The target was a site-specific integrase-resolvase from Actinomycetes, a member of a family of enzymes that cut and rejoin DNA. The site offered an exposed strand edge flanked by helices, with a patch of leucines and several arginines nearby.

Target sequence: MNLKEWAASQGVAYITARRQYAAGTLPVPTYRLGRLIMVGEPLAPARPDAGQVVVYARVSSAEQKSDLDRQVARVTTWATRQRLPVDRIVTEVGSALDGHRKKLLALLRDPAVSTIVG

The starting design, a 73-residue minibinder: SPEAELMRELRRFLRELERRIRELLRQLSGSEPRRAEVSFRVGDEIYEGTIIVVEDDGRPYVYFALRRRRAPQ

Co-folded model of the target and the binder:
């Protein structure tokens, strides 16, 4: 709800709630959505659907497919125990040296991706 | 360029992440897990995560979770 709706729900004049917001004395958490003052926790940090959760796994060569499958299974299980629903699985073949992790770097830059589990 | 600078900073973050993993692996003793938090600022973003290293059946396993959020000013 926005600050005006919250104030009405508490029986508080909107101008009073705005003064409390400006003074930093409002008794509830707030965040901005454009010009709006919203009441509640920001939706981003812990929301499962605020961004993608991606499992990332890497092996040194394509011949190690069974090792890659085992890594994906282990990391996915661990993510589930952390209550992180997995949206994508991304795998990469190549040395860990010298920035050959192009897919991992792309995930770090991808604005749709909020969490990478490896 | 700004894109090239970002990529250099992200690669530096990945090297630091790997350094921390290797450090935790060297500290691993018995079945006691080792844990570290990492936090790294790149422009207006913060990349942060948790690394956990455990030994199971004589073999080391590494887990990490990395999150990105906007840095305050």
């Amino acid at each position: 709800m926005n600050l005006k709706e919250w104030a009405a729900s508490q029986g508080v004049a909107y101008i009073t709630a705005r003064r409390q917001y400006a003074a930093g004395t409002l008794p509830v958490p707030t965040y901005r959505l454009g010009r709006l003052i919203m009441v509640g926790e920001p939706l981003a940090p812990a929301r499962p659907d605020a961004g993608q959760v991606v499992v990332y796994a890497r092996v040194s060569s394509a011949e190690q497919k069974s090792d890659l499958d085992r890594q994906v299974a282990r990391v996915t299980t661990w993510a589930t125990r952390q209550r992180l629903p997995v949206d994508r699985i991304v795998t990469e073949v190549g040395s860990a040296l010298d920035g050959h992790r192009k897919k991992l770097l792309a995930l770090l830059r991808d604005p749709a991706v909020s969490t990478i589990v490896g | 360029s700004p894109e090239a600078e970002l990529m250099r900073e992200l690669r530096r973050f990945l090297r630091e992440l790997e350094r921390r993993i290797r450090e935790l692996l060297r500290q691993l003793s018995g079945s006691e897990p080792r844990r570290a938090e990492v936090s790294f600022r790149v422009g207006d973003e913060i990349y942060e995560g948790t690394i956990i290293v455990v030994e199971d059946d004589g073999r080391p396993y590494v887990y990490f979770a990395l999150r990105r959020r906007r840095a305050p000013q």

The binder laid its helix across target Leu104, Leu105, Leu108 and Arg109, while its third strand made backbone hydrogen bonds to target Ser114, Ile116 and Gly118. All structures and binding changes here were computed predictions, not laboratory measurements. Each round edited the incumbent, the best design so far, and only improvements were carried forward.

Round 1 made R11V in the binder's helix, where Arg11 rested against target Leu105. Predicted affinity was about the same. Valine still reached Leu105, suggesting that this contact did not need arginine's charge.

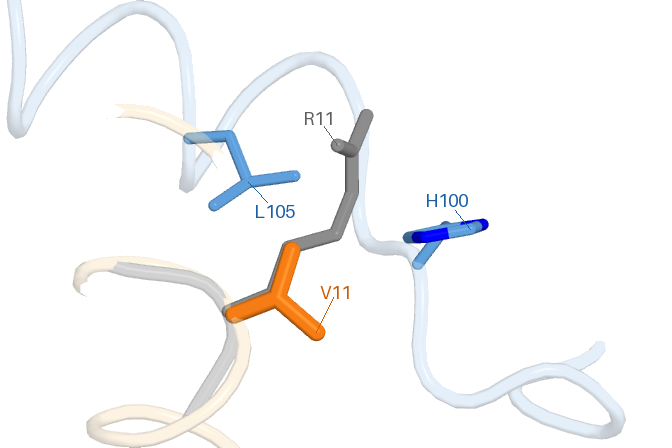
R11V near target His100 and Leu105, with the old side chain gray, the new one orange and target residues blue. Only one of the repeated predictions is pictured each time, with dashes for its possible hydrogen bonds; a bond that most other predictions lack is treated as absent in the text.

Round 2 tried L6D on a helix leucine that only grazed target Arg109. The modelled interaction held steady. Aspartate made no lasting target contact despite its complementary charge, and there had probably been little to lose.

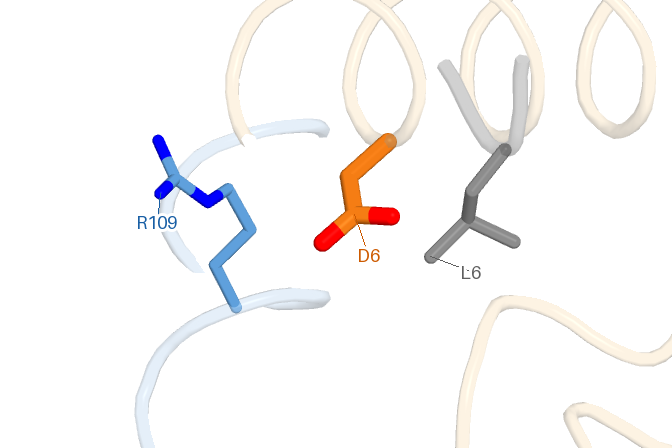
L6D beside target Arg109.

In round 3, F64M replaced a third-strand phenylalanine that lay against target Gly118 and shared a backbone hydrogen bond with it. Predicted affinity decreased. Methionine kept the bond but lost the packing, so the flat ring seemed to contribute something beyond strand pairing.

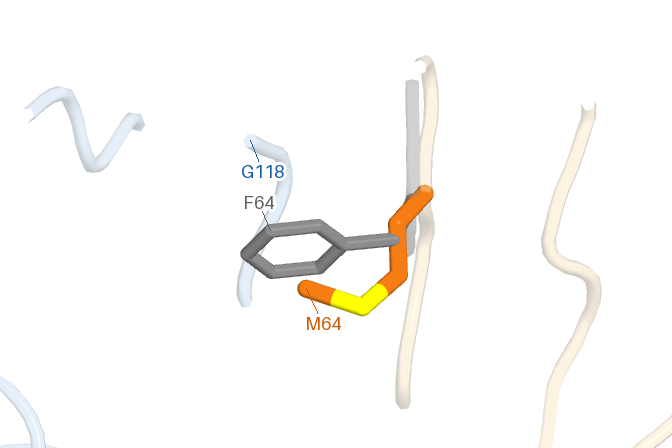
F64M beside target Gly118.

Round 4 combined E3D and R59V. Glu3, in the binder's helix, formed a salt bridge with target Arg109, while Arg59, in its third strand, sat near the like charge of target Arg70. The modelled interaction was essentially unchanged. The shorter aspartate scarcely reached Arg109, valine made no stable contact, and binder Tyr47 lost a hydrogen bond to the target backbone. Relief of repulsion may have offset the losses, or none of these contacts mattered much.

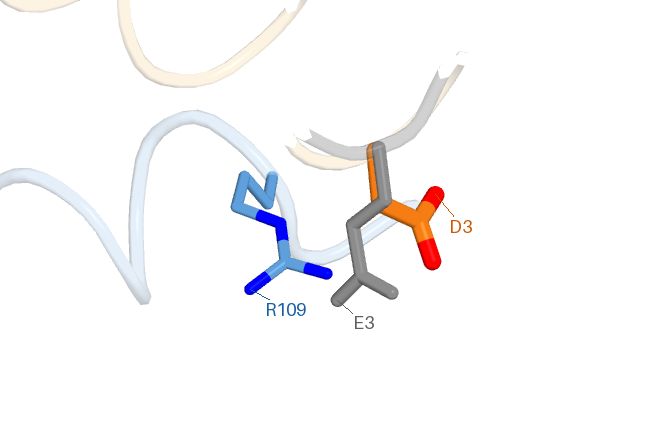
E3D beside target Arg109.

Round 5 introduced M7E where the helix methionine leaned on target Leu105 and Arg109. Predicted affinity stayed level. Glutamate only brushed those residues and binder Glu3 lost its salt bridge, while binder Arg35 gained contact with target Leu43. Methionine's packing appeared dispensable in this design.

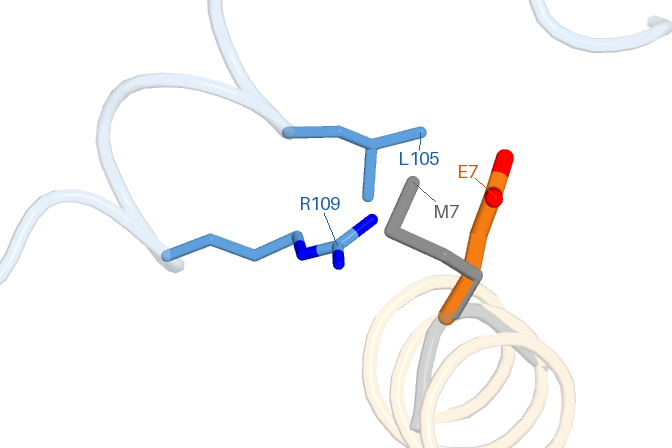
M7E near target Leu105 and Arg109.

Round 6 made F64W, again replacing the ring that lay on target Gly118. The modelled interaction got stronger, and this design became the incumbent. Tryptophan preserved the backbone bond and spread across target Tyr56, Ile116, Val117 and Gly118; elsewhere, binder Pro33 met target Leu33. The larger ring system probably covered hydrophobic surface that neither phenylalanine nor methionine could.

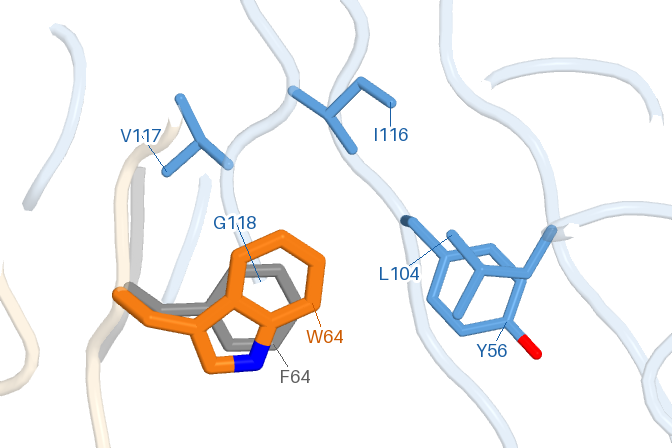
F64W among target Tyr56, Leu104, Ile116, Val117 and Gly118.

Round 7 tried Y61W on a third-strand tyrosine that touched target Arg74. Predicted affinity hardly moved. Tryptophan reached target Arg70 and Gln71 as well, and two salt bridges appeared nearby, but binder Arg59 approached the like charge of target Arg70 and binder Trp64 lost contact with target Val117. These gains and losses may have balanced.

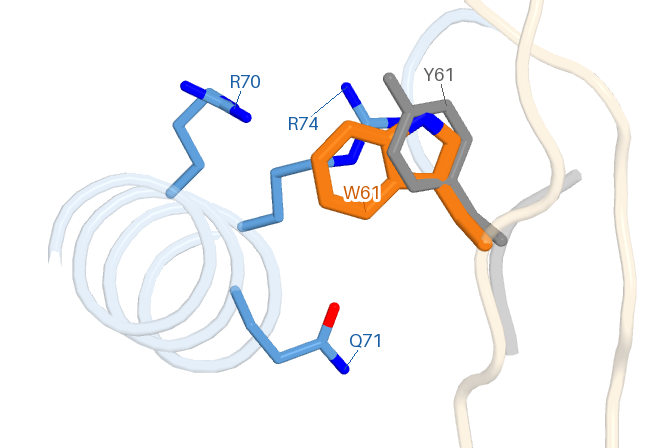
Y61W near target Arg70, Gln71 and Arg74.

Round 8 paired R11M with E18L in the helix. Binder Arg11 now touched target Asp98 and Leu105, and binder Glu18 formed a salt bridge with target Arg101. The modelled interaction remained about as strong. Methionine retained the Leu105 contact, and leucine lay against Arg101. Arginine has a nonpolar stem, so packing against it may have substituted for the charge pair.

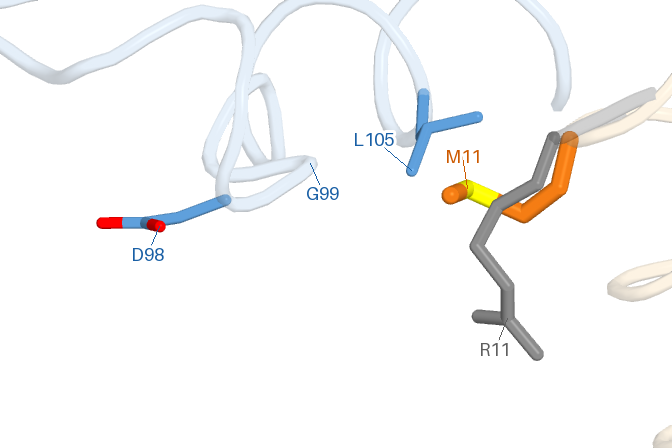
R11M near target Asp98, Gly99 and Leu105.

In round 9, W64N replaced the tryptophan spanning target Tyr56 and Ile116 through Gly118. Predicted affinity decreased sharply. The small, polar asparagine kept only the backbone bond to Gly118. Since all four residues tried here made that bond, side-chain packing was the likely source of their differences.

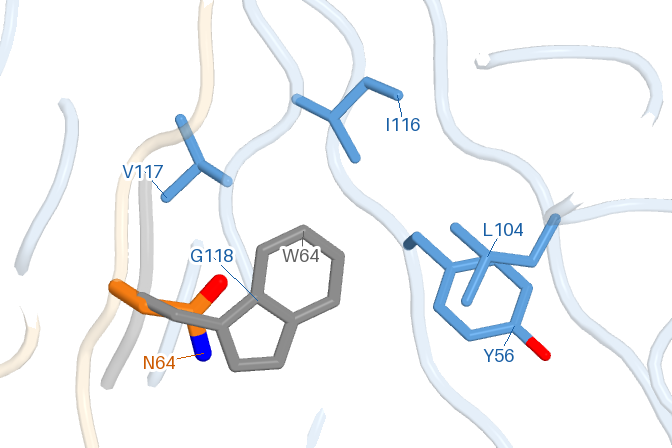
W64N among target Tyr56, Leu104, Ile116, Val117 and Gly118.

Round 10 combined Y47F and Y61R. Tyr47, in the binder's second strand, touched target Leu108 and hydrogen-bonded to its backbone, while binder Tyr61 rested on target Arg74. Predicted affinity increased, and both edits entered the incumbent. Phenylalanine kept the Leu108 packing without the bond, and arginine stayed against Arg74 despite their like charges. Shedding a hydroxyl may have suited the leucine patch, but the contacts did not clearly explain the gain, and neither edit was tested alone.

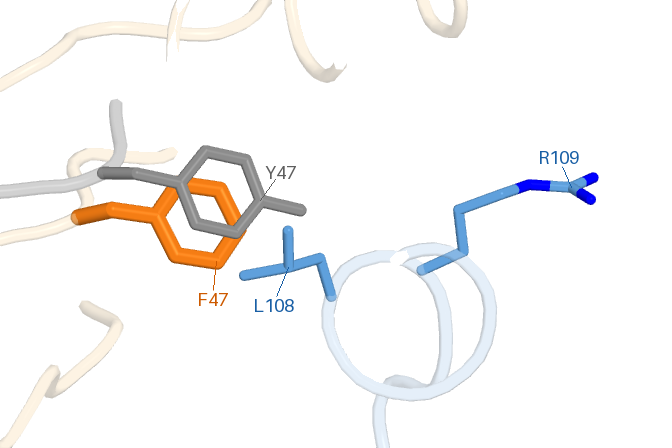
Y47F near target Leu108 and Arg109.

Round 11 made E9Q at a helix position with no persistent target contact. The modelled interaction was much the same. Glutamine also stayed clear of the target, so the charge here probably mattered little.

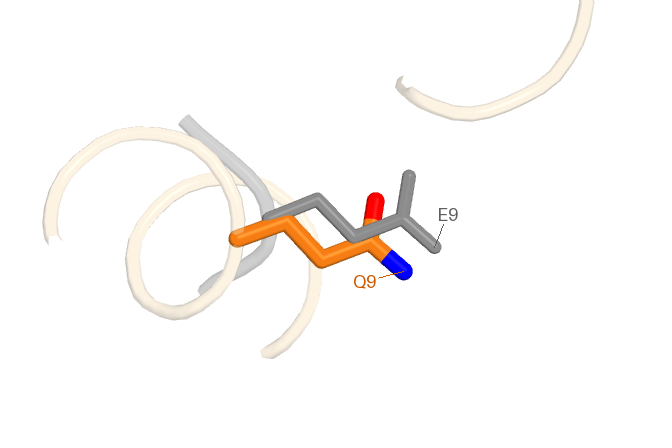
E9Q, with no target residue close enough to draw.

Round 12 tried L14F on the helix leucine nestled against target Leu104, Leu105 and Leu108. The modelled interaction got weaker. The binder shifted, leaving phenylalanine against target Arg101 and Leu104, while binder Met7 and Leu10 lost contact with target Arg109. The rigid ring was probably too bulky for the space among the leucines.

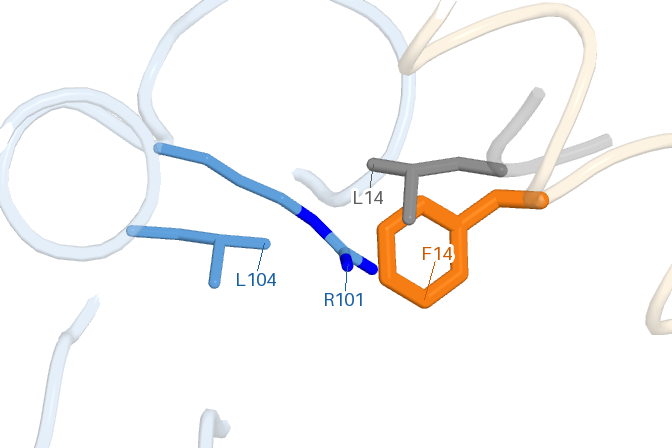
L14F near target Arg101 and Leu104.

In round 13, D56E lengthened a second-strand aspartate that had no stable contact with the target. Predicted affinity increased, and the edit joined the incumbent. Glutamate made no stable contact either, but at the start of the helix, binder Pro2 met target Arg35 and Leu36, and binder Glu5 met the same arginine. The effect may have been indirect; nothing at the edited position explained it.

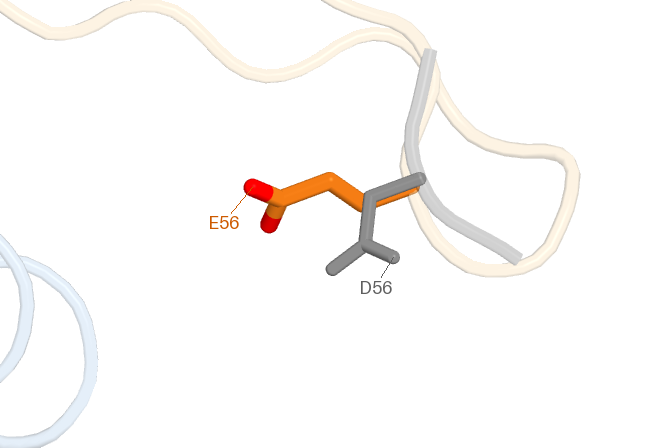
D56E, with no target residue near enough to show.

Round 14 made M7Y, replacing the methionine that lay across target Leu105 and Arg109. Predicted affinity decreased. Tyrosine touched target Gly99 and His100 instead, the binder moved, and its Pro2 and Glu5 contacts disappeared. Glutamate had been tolerated here in an earlier design, so the ring's bulk was a likelier cause than the loss of methionine.

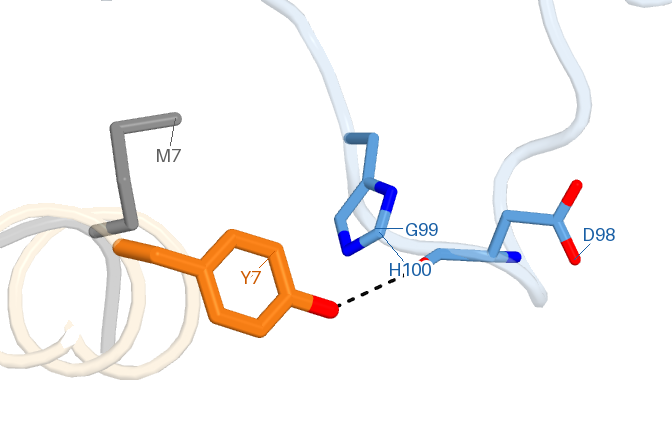
M7Y near target Asp98, Gly99 and His100.

Round 15 introduced L14R at the leucine facing target Leu104, Leu105 and Leu108. The modelled interaction got far weaker. Arginine touched only target Arg101, and the displaced binder lost its Pro2 and Glu5 contacts. Burying a charge among leucines is costly, which probably drove the side chain out of the patch.

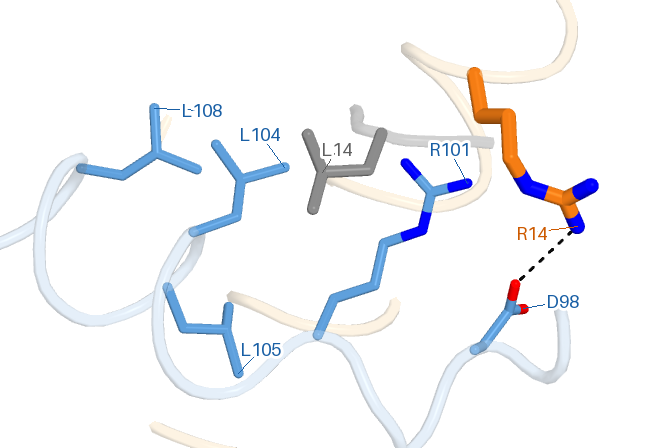
L14R among target Asp98, Arg101, Leu104, Leu105 and Leu108.

Round 16 tried L14V against the same three target leucines. Predicted affinity showed no real change. Valine reached only target Leu104, while neighbouring binder Phe13 picked up target Leu108. A smaller aliphatic residue apparently fitted without dislodging the helix, perhaps helped by that neighbour.

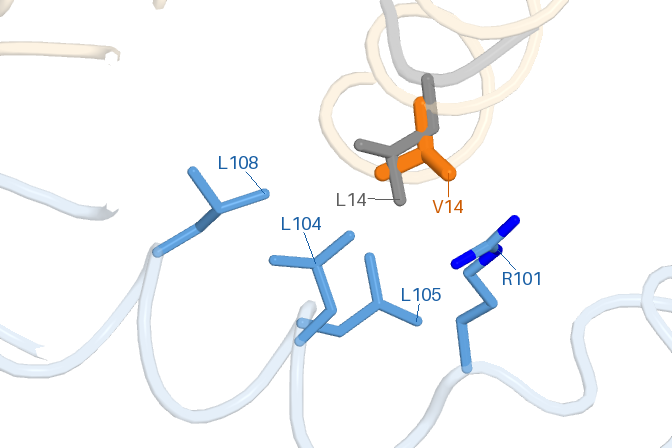
L14V among target Arg101, Leu104, Leu105 and Leu108.

In round 17, Y63V replaced a third-strand tyrosine lying against target Arg74, Val75 and Trp78. The modelled interaction got weaker. Valine retained only the Trp78 contact, and the binder shifted, giving up its Pro2 and Glu5 contacts. Although valine generally suits strands, it was probably too short to span this face of the target helix.

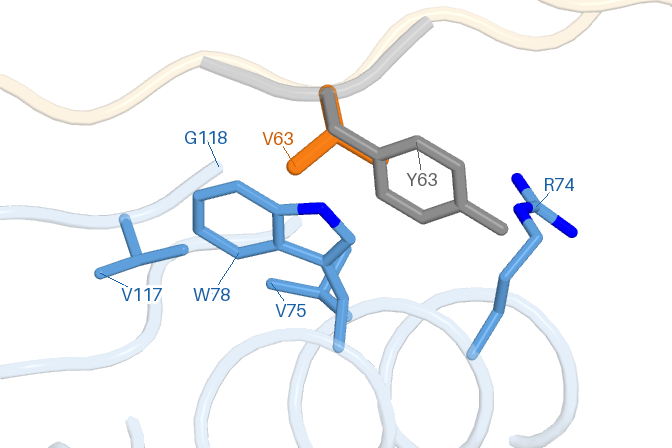
Y63V near target Arg74, Val75, Trp78, Val117 and Gly118.

Round 18 combined L66M and R67H in the third strand. Binder Leu66 shared a backbone hydrogen bond with target Ile116, and binder Arg67 rested on target Thr115. Predicted affinity decreased. Methionine added packing against Ile116 and histidine added a hydrogen bond to Thr115, but the binder moved and lost its Pro2 and Glu5 contacts. The local gains may have come at the expense of overall fit, though neither edit could be singled out.

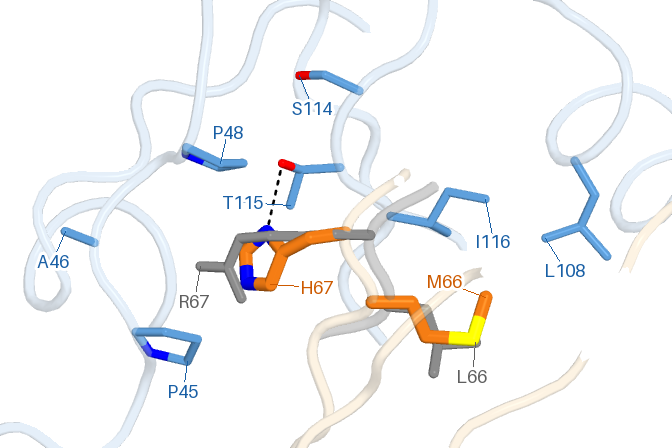
L66M and R67H near target Leu108, Ser114, Thr115 and Ile116.

Round 19 paired R67K with R70W in the same strand, where binder Arg67 touched target Thr115 and binder Arg70 lay against target Pro42 and Pro45. The modelled interaction got weaker. Lysine only skimmed target Ser114 and Thr115, and tryptophan met target Arg47 instead of the prolines. The binder again shifted and lost its Pro2 and Glu5 contacts. Either edit, or both, could have unsettled this end of the strand.

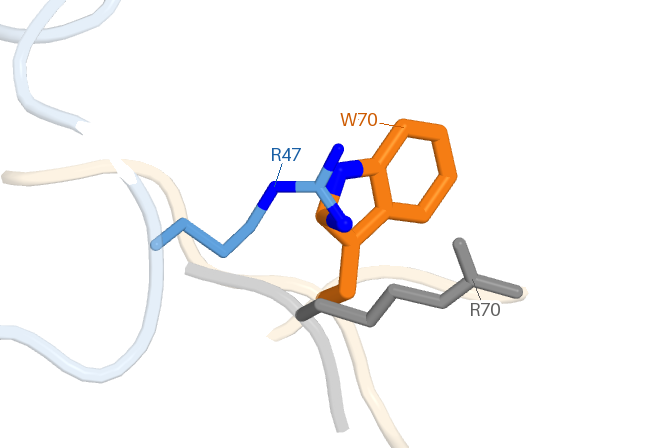
R70W beside target Arg47.

The best design was the incumbent from round 13, carrying Y47F, D56E, Y61R and F64W. Its modelled interaction was far stronger than that of the starting design, and its interface was predicted with confidence.

Final sequence: SPEAELMRELRRFLRELERRIRELLRQLSGSEPRRAEVSFRVGDEIFEGTIIVVEEDGRPRVYWALRRRRAPQ

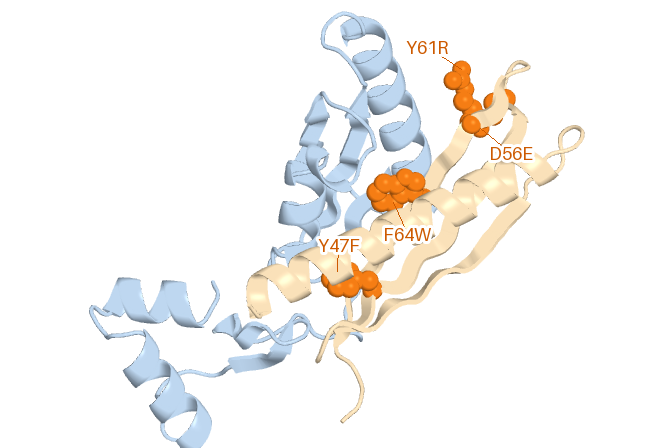
The final complex, with the target pale blue, the binder pale orange and side chains that differ from the start as orange spheres.

Against this target, the predictions favored a binder strand whose positions 64, 66 and 68 paired with the backbone of target Gly118, Ile116 and Ser114. That strand did best with two broad aromatic side chains: tryptophan at 64, covering target Tyr56 and the strand edge, and tyrosine at 63, spanning target Arg74, Val75 and Trp78. On the binder's helix, they favored a compact aliphatic residue at 14, either leucine or valine, facing the target's leucine patch. They also favored phenylalanine at 47 together with arginine at 61, and glutamate at 56, although the reasons were unclear.

Binder positions 3, 6, 9, 11, 18 and 59 tolerated the substitutions tried, and extra contacts alone did not ensure higher predicted affinity. The predictions argued against smaller, nonaromatic residues at 63 or 64, a bulky ring at 7 or 14, and the paired edits tried at 66, 67 and 70. Above all, they favored keeping a small polar residue out of position 64 and a long, charged side chain out of position 14.